Interviewer: The target is a CDGSH-type iron-binding zinc finger domain-containing protein from Mycoplasmatota.

Target sequence: MKIEITKNGPYKVIGNIPLTEKKLVSVDGKTEVKKIKDYPSAETTYLCRCGKSKHAPYCDGTHKTFFDGTLTASRGKDSDIPMTDPEIAVMQNKIKGVSGPLSVSGFVRISDEVGTFEPKTKVSLCRCGASKNKPFCDGTHQAINYHDKH

Starting binder: GIDYLREVIESIELILPDLSKEDVERLASALERFFNNAGKDENGNYIVSRDEYRLLKRAYRILDIGLLEGIMSPSANDQFDRIYVTIYRYERQ

The two are predicted to dock like this:
């Protein structure tokens, strides 16, 4: 199971990583996370990185006409830490009224043609297309009031 | 120390669900200070008391919200991993 980031294009997800949709909600002044649904299993899935797919969270090719997906985050060293309960959650933020990042948990390997990012317990991948620290989300989706298109 | 980390965590818990990038950075800085002063065992794992463990679990929940909202810096993400490993090892002892 891994994520390969395509040049100026989607995340290529390989190995049937569980894909869910989750929402952040306020309950008694506390932030809670609730699952909305499970997406169908697939050995290979292409997830939108450009923010303009009409079939979010999936890539629909819209990136090809405009998207500069240049990665600015530093690649790190790989590690031997095993993948643990991998999951990709498509986030919806009902508290702030925006669509959110892809939350990738479980030390999933993420790479491009340049190298591999250091495996982390959990990371937030940009899907709005506007992060200044691609592929990682930096909160820009909130500033631009990002919403999924359907 | 533990007192500074506790103060930062409590201040953030009072303003939830209105978590900002600035709040996340404040917590990340407090965690960096905490871990820089923590001892390590022979395997390199941070040694924490039960009170520190409980406090780290509260910090973990706040940073998890930051991750799910997508407002984390690289430094805050590093602290999230430090807490995860510290909690995991504490619970297995």
């Amino acid at each position: 199971m891994k994520i390969e980031i395509t040049k100026n294009g989607p995340y290529k997800v390989i190995g049937n990583i569980p894909l869910t949709e989750k929402k952040l909600v306020s309950v008694d002044g506390k932030t809670e996370v609730k699952k909305i649904k499970d997406y169908p299993s697939a050995e290979t899935t292409y997830l939108c990185r450009c923010g303009k797919s009409k079939h979010a969270p999936y890539c629909d090719g819209t990136h090809k006409t405009f998207f500069d997906g240049t990665l600015t985050a530093s690649r790190g060293k790989d590690s031997d830490i095993p993948m643990t309960d991998p999951e990709i959650a498509v986030m919806q933020n009902k508290i702030k009224g925006v669509s959110g990042p892809l939350s990738v948990s479980g030390f999933v390997r993420i790479s491009d043609e340049v190298g591999t990012f250091e495996p982390k317990t959990k990371v937030s991948l940009c899907r709005c297309g506007a992060s200044k620290n691609k592929p990682f989300c930096d909160g820009t989706h909130q500033a631009i009031n990002y919403h999924d298109k359907h | 120390g533990i007192d500074y980390l506790r103060e930062v965590i409590e201040s953030i818990e009072l303003i939830l669900p209105d978590l900002s990038k600035e709040d996340v950075e404040r917590l990340a800085s407090a965690l960096e200070r905490f871990f820089n002063n923590a001892g390590k065992d022979e395997n390199g794992n941070y040694i924490v008391s039960r009170d520190e463990y409980r406090l780290l679990k509260r910090a973990y929940r706040i940073l998890d919200i930051g991750l799910l909202e997508g407002i984390m810096s690289p430094s805050a993400n590093d602290q999230f991993d430090r807490i995860y490993v510290t909690i995991y090892r504490y619970e297995r002892q």

Designer: All structures and binding effects here are predicted, not measured, and may be mistaken.

Interviewer: The first round makes N77H and D81E in the binder's fourth helix. Is predicted affinity enhanced over the start?

Designer: Yes, enhanced, and both are kept. H77 retains the hydrogen bond to the target's K122 backbone, and its ring adds contact with K120 and V123. The longer E81 loses the salt bridge to target K120 but rests against T121. Either substitution could be responsible.

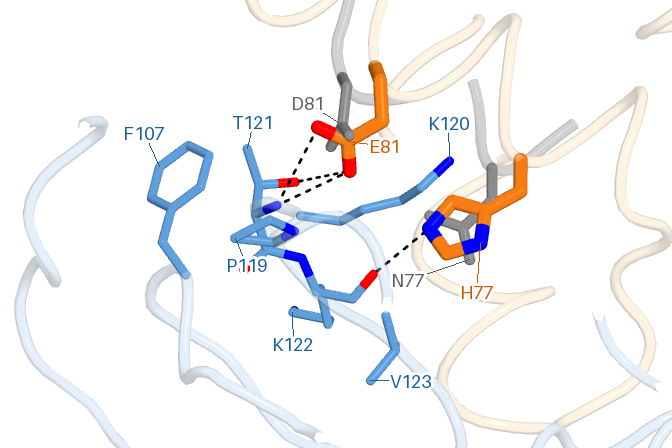
D81E and N77H near target K120, T121, K122 and V123, with old side chains gray, new ones orange and target residues blue. These views use one predicted model apiece and draw its polar contacts as dashes; the discussion ignores those that don't recur across predictions.

Interviewer: Should I expect D51E with Y84F to leave binding intact, or change it?

Designer: Leave it intact, by prediction, so neither is adopted. Position 51, in the third helix, has no stable target contact. F84 lies against target F107 and T121 as tyrosine does, suggesting the hydroxyl adds little here.

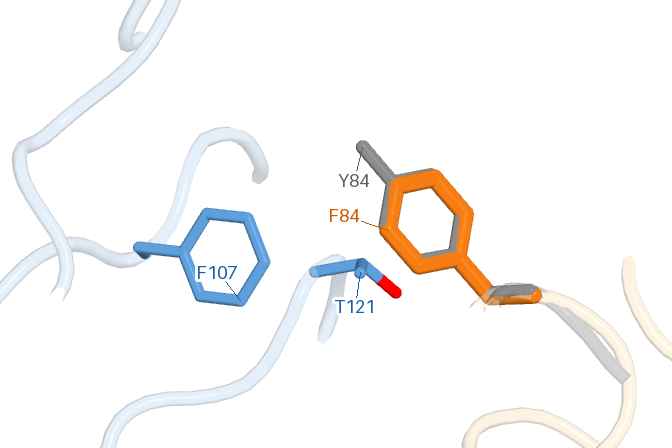
Y84F beside target F107 and T121.

Interviewer: Is S20T with L68D a predicted downgrade from the best design so far?

Designer: Yes, a large one. Loop position 20 stays off the target. In the third helix, D68 gives up leucine's contact with target L24, keeps M91 and hydrogen-bonds to S103. Binder L19 also loses its backbone bond to target K96. The new polar contact may not repay these losses.

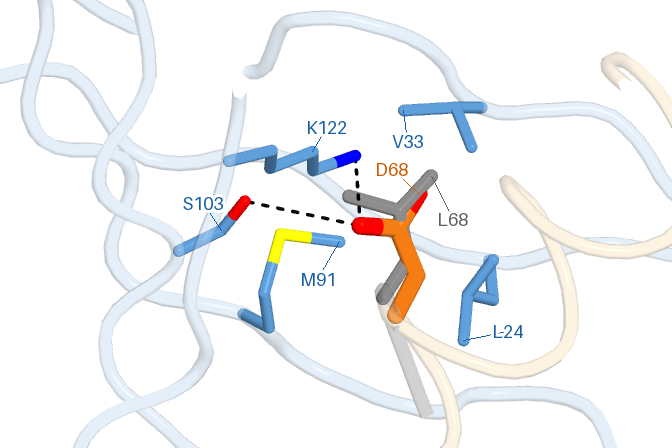
L68D among target L24, M91 and S103.

Interviewer: Do L19E, G70T and D78E enhance predicted affinity?

Designer: No, it is greatly diminished. Loop residue 19 loses its bond to target K96, and 78 its salt bridge to K120. T70 touches target C137 and H141 but lacks glycine's backbone bond to G139. That loop may need glycine's compactness, though the three effects cannot be separated.

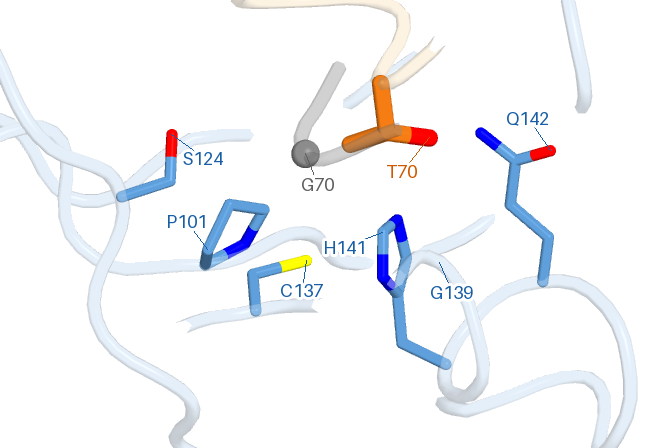
G70T near target C137, G139 and H141.

Interviewer: Should L67R with G70K change binding?

Designer: Yes, much for the worse in the prediction, which finds no reliable bound arrangement. L67 normally nestles against target K122 and V123, while G70 bonds to G139. Long, positive side chains plausibly crowd this lysine-bearing surface.

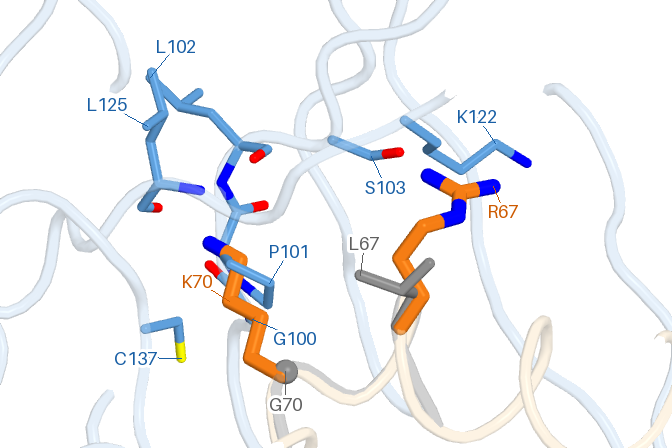
L67R and G70K, overlaid on the earlier design's pose, near target P101, K122 and C137.

Interviewer: Would L68W with M72N count as a downgrade?

Designer: Yes, a severe predicted one. Tryptophan extends beyond target L24 and M91 to K22, K23 and V33, while loop residue 72 loses its faint touch on C137. Binder L19 and K21 lose their bonds to target K96 and D138, so the bulky ring may displace neighboring contacts.

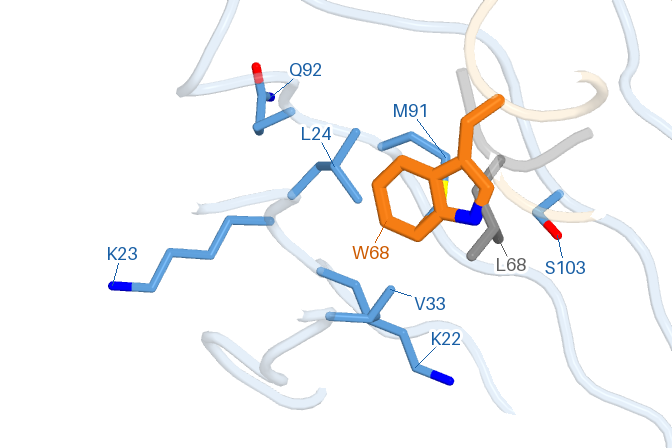
L68W among target K22, K23, L24, V33 and M91.

Interviewer: Do S20T, H77Q and E81D improve predicted affinity?

Designer: Yes, and all three carry forward. T20 remains out of contact. Q77 leaves target V123 but keeps K120 and the K122 backbone bond. D81 trades its T121 contacts for the restored K120 salt bridge, and binder F80 settles against T121. That charge pairing may help, though it is not isolated.

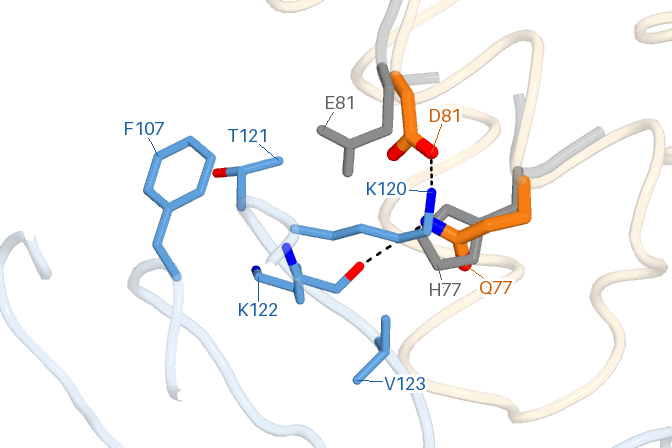
H77Q and E81D beside target K120, T121 and K122.

Interviewer: What should I expect from D81E with Y84F?

Designer: A predicted change for the worse. F84 keeps tyrosine's partners, while E81 again swaps the target K120 salt bridge for T121 contacts. Since glutamate is part of the first round's gain, the preferred acid may depend on neighboring residue 77.

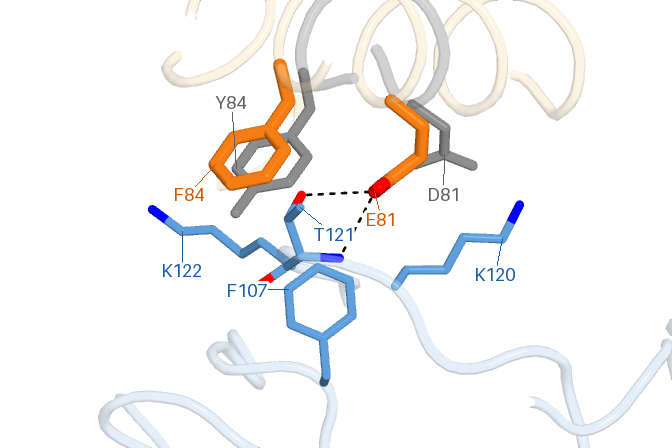
D81E and Y84F near target F107, K120 and T121.

Interviewer: Is L68D with Q77H a step down from the best design so far?

Designer: Yes, a long way down in the prediction. The binder shifts, and D68 leaves target L24, V33 and M91 for P101, a K122 salt bridge and an S124 hydrogen bond. H77 only grazes K122, and binder L19 loses its bond to target K96.

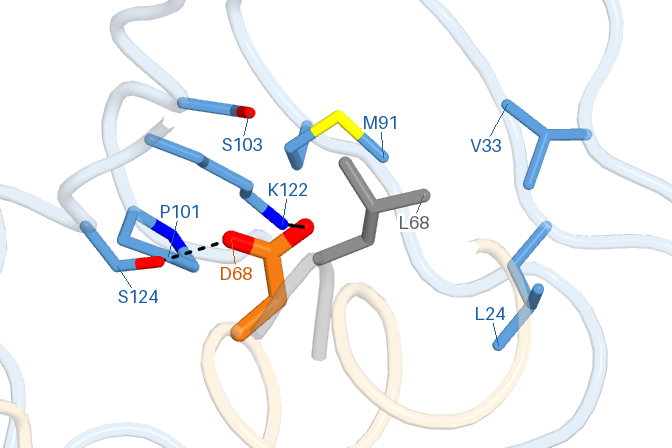
L68D with target L24, M91, P101, K122 and S124.

Interviewer: Does the I71E, P74A variant show higher predicted affinity?

Designer: No, far lower. Binder I71 only brushes target G139 and Q142, and P74 brushes N133; their replacements make no lasting contact. Such small losses hardly explain the drop. The originals may shape the turn into the fourth helix.

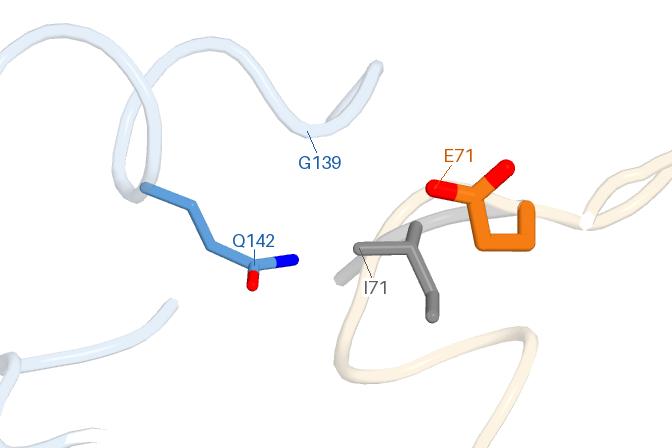
I71E near target G139 and Q142.

Interviewer: Would R61D with E69A, both in the third helix, alter binding?

Designer: It is predicted to stay about the same, so neither is kept. D61 loses arginine's bond to the target's T31 backbone. A69 sheds contacts with L24, N93, K96 and Q142, including a salt bridge, but keeps its backbone bond to H141. Both side chains look dispensable.

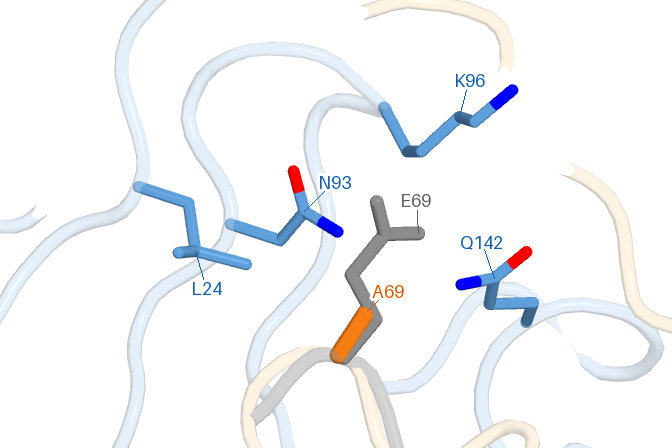
E69A near target L24, N93, K96 and Q142.

Interviewer: Should D64I with L67A be considered a downgrade?

Designer: Yes, a predicted downgrade. I64, in the third helix, cannot form aspartate's salt bridge with target K122. A67 keeps its backbone bond to S124 but no longer reaches V123. Lost charge pairing and thinner packing could both contribute.

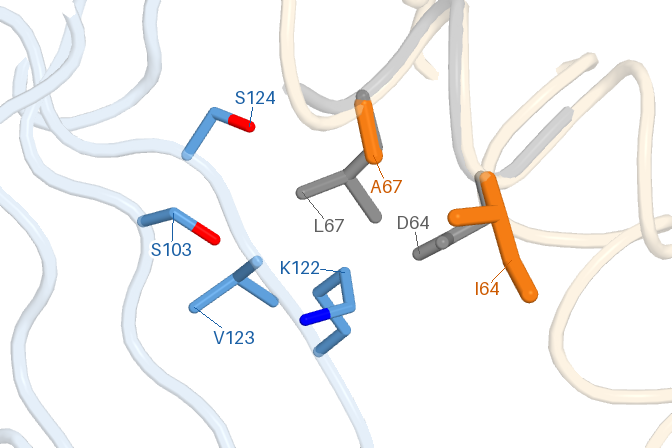
L67A and D64I near target K122, V123 and S124.

Interviewer: Is predicted affinity enhanced by D18E with E69A?

Designer: No, comparable, and the best design so far stands. Either acid at loop position 18 only skims target K96. A69 again retains just its backbone bond to H141, reinforcing the inference that glutamate's side chain adds little.

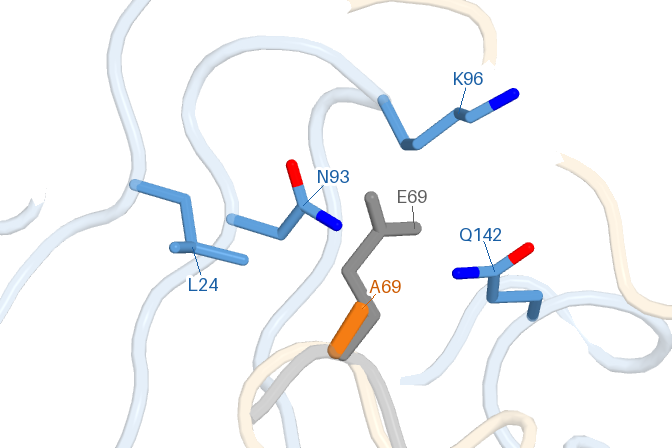
E69A with target L24, N93, K96 and Q142.

Interviewer: Should R61N, Q77H and Y84F together leave binding intact?

Designer: No, it is predicted to weaken. N61 loses the bond to target T31, while H77 and F84 keep their predecessors' contacts. Farther away, binder P17 separates from target S26 and G29, and L19 from K96. The local contacts do not explain this.

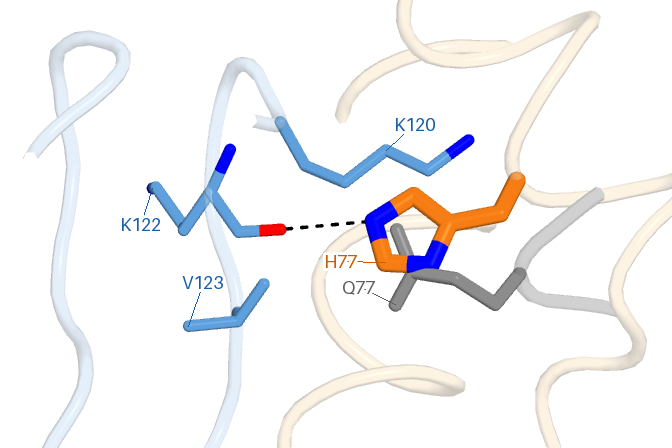
Q77H beside target K120, K122 and V123.

Interviewer: Is L68M with D81Y a downgrade?

Designer: Yes, by prediction. Methionine covers target L24, V33 and M91 just as leucine does. Y81 moves to target F107, abandoning the K120 salt bridge, and binder Q77 also leaves K120. Removing the acid is the likelier cause.

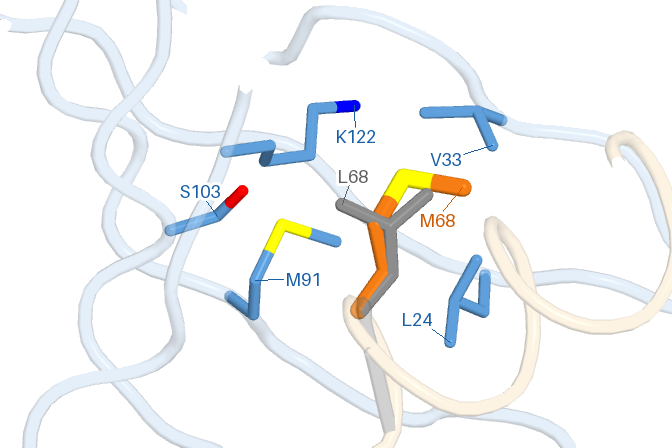
L68M among target L24, V33 and M91.

Interviewer: Do L19M and L68D enhance predicted affinity over the best design so far?

Designer: Yes, and both are kept. M19 preserves the backbone bond to target K96. D68 leaves V33 but stays against L24 and M91, adding an S103 hydrogen bond and a K122 salt bridge. Binder L16 also meets target T31. Aspartate seems to depend on context: both earlier designs carrying it have L19 and H77, and lose these L24 and K96 contacts.

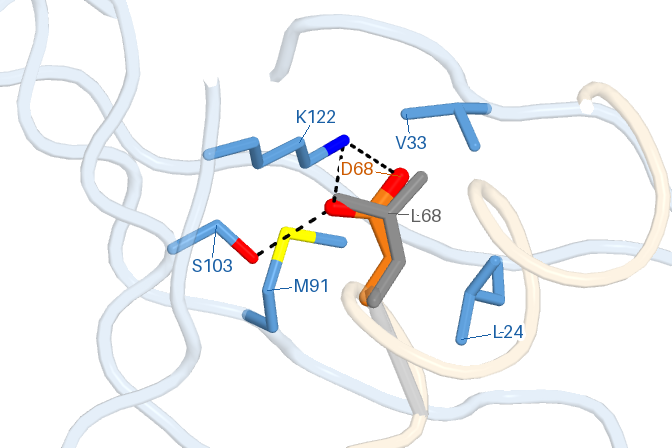
L68D among target L24, M91, S103 and K122.

Interviewer: What should I expect from M19Y, K21L and D81Y?

Designer: A large predicted change for the worse. Y19 loses the bond to target K96. In the second helix, L21 cannot donate lysine's hydrogen bond to the target's D138 backbone. Y81 exchanges the K120 salt bridge for glancing contact with target I81 and F107. Any of these losses could matter.

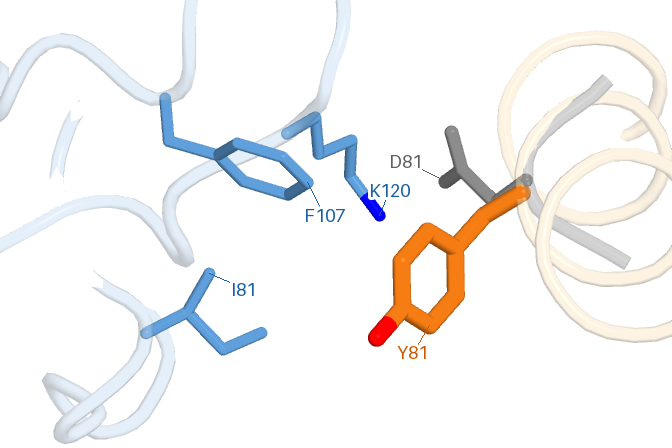
D81Y near target I81, F107 and K120.

Interviewer: Which design comes out best overall?

Designer: The one from round sixteen, with L19M, S20T, L68D and N77Q relative to the start. It is predicted to bind far better, with a confidently modelled interface.

Final binder: GIDYLREVIESIELILPDMTKEDVERLASALERFFNNAGKDENGNYIVSRDEYRLLKRAYRILDIGLDEGIMSPSAQDQFDRIYVTIYRYERQ

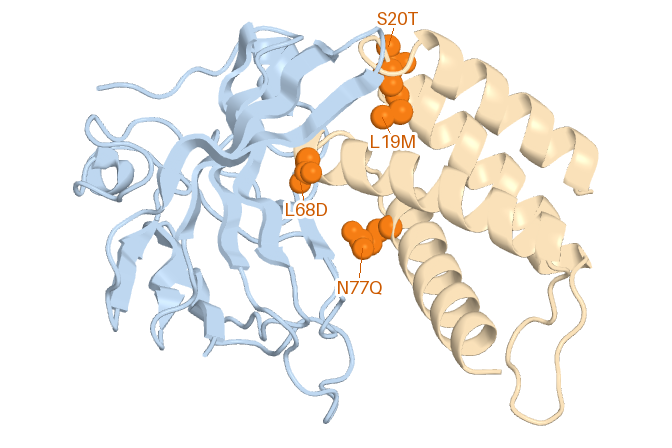
The final complex, with the target pale blue, the binder pale orange and side chains differing from the start as orange spheres.

Interviewer: What does this target want from a binder?

Designer: The predictions favor acids facing its lysines: binder D64 and D68 at K122, and D81 at K120. Aspartate at 68 is favored only alongside M19 and Q77, where it stays against target L24 and M91; otherwise leucine is safer. They also favor leucine at 67 against target V123, an aromatic ring at 84 against F107, and hydrogen-bonding side chains at 77 and 21 for the K122 and D138 backbones.

The better designs keep binder P17 against the target and preserve backbone bonds from 19 to K96, 69 to H141 and G70 to G139. The side chains at 61 and 69 seem to matter less. Although these changes all come in combinations, the predictions argue against tryptophan at 68, tyrosine at 81, arginine at 67, and replacing G70, I71 or P74.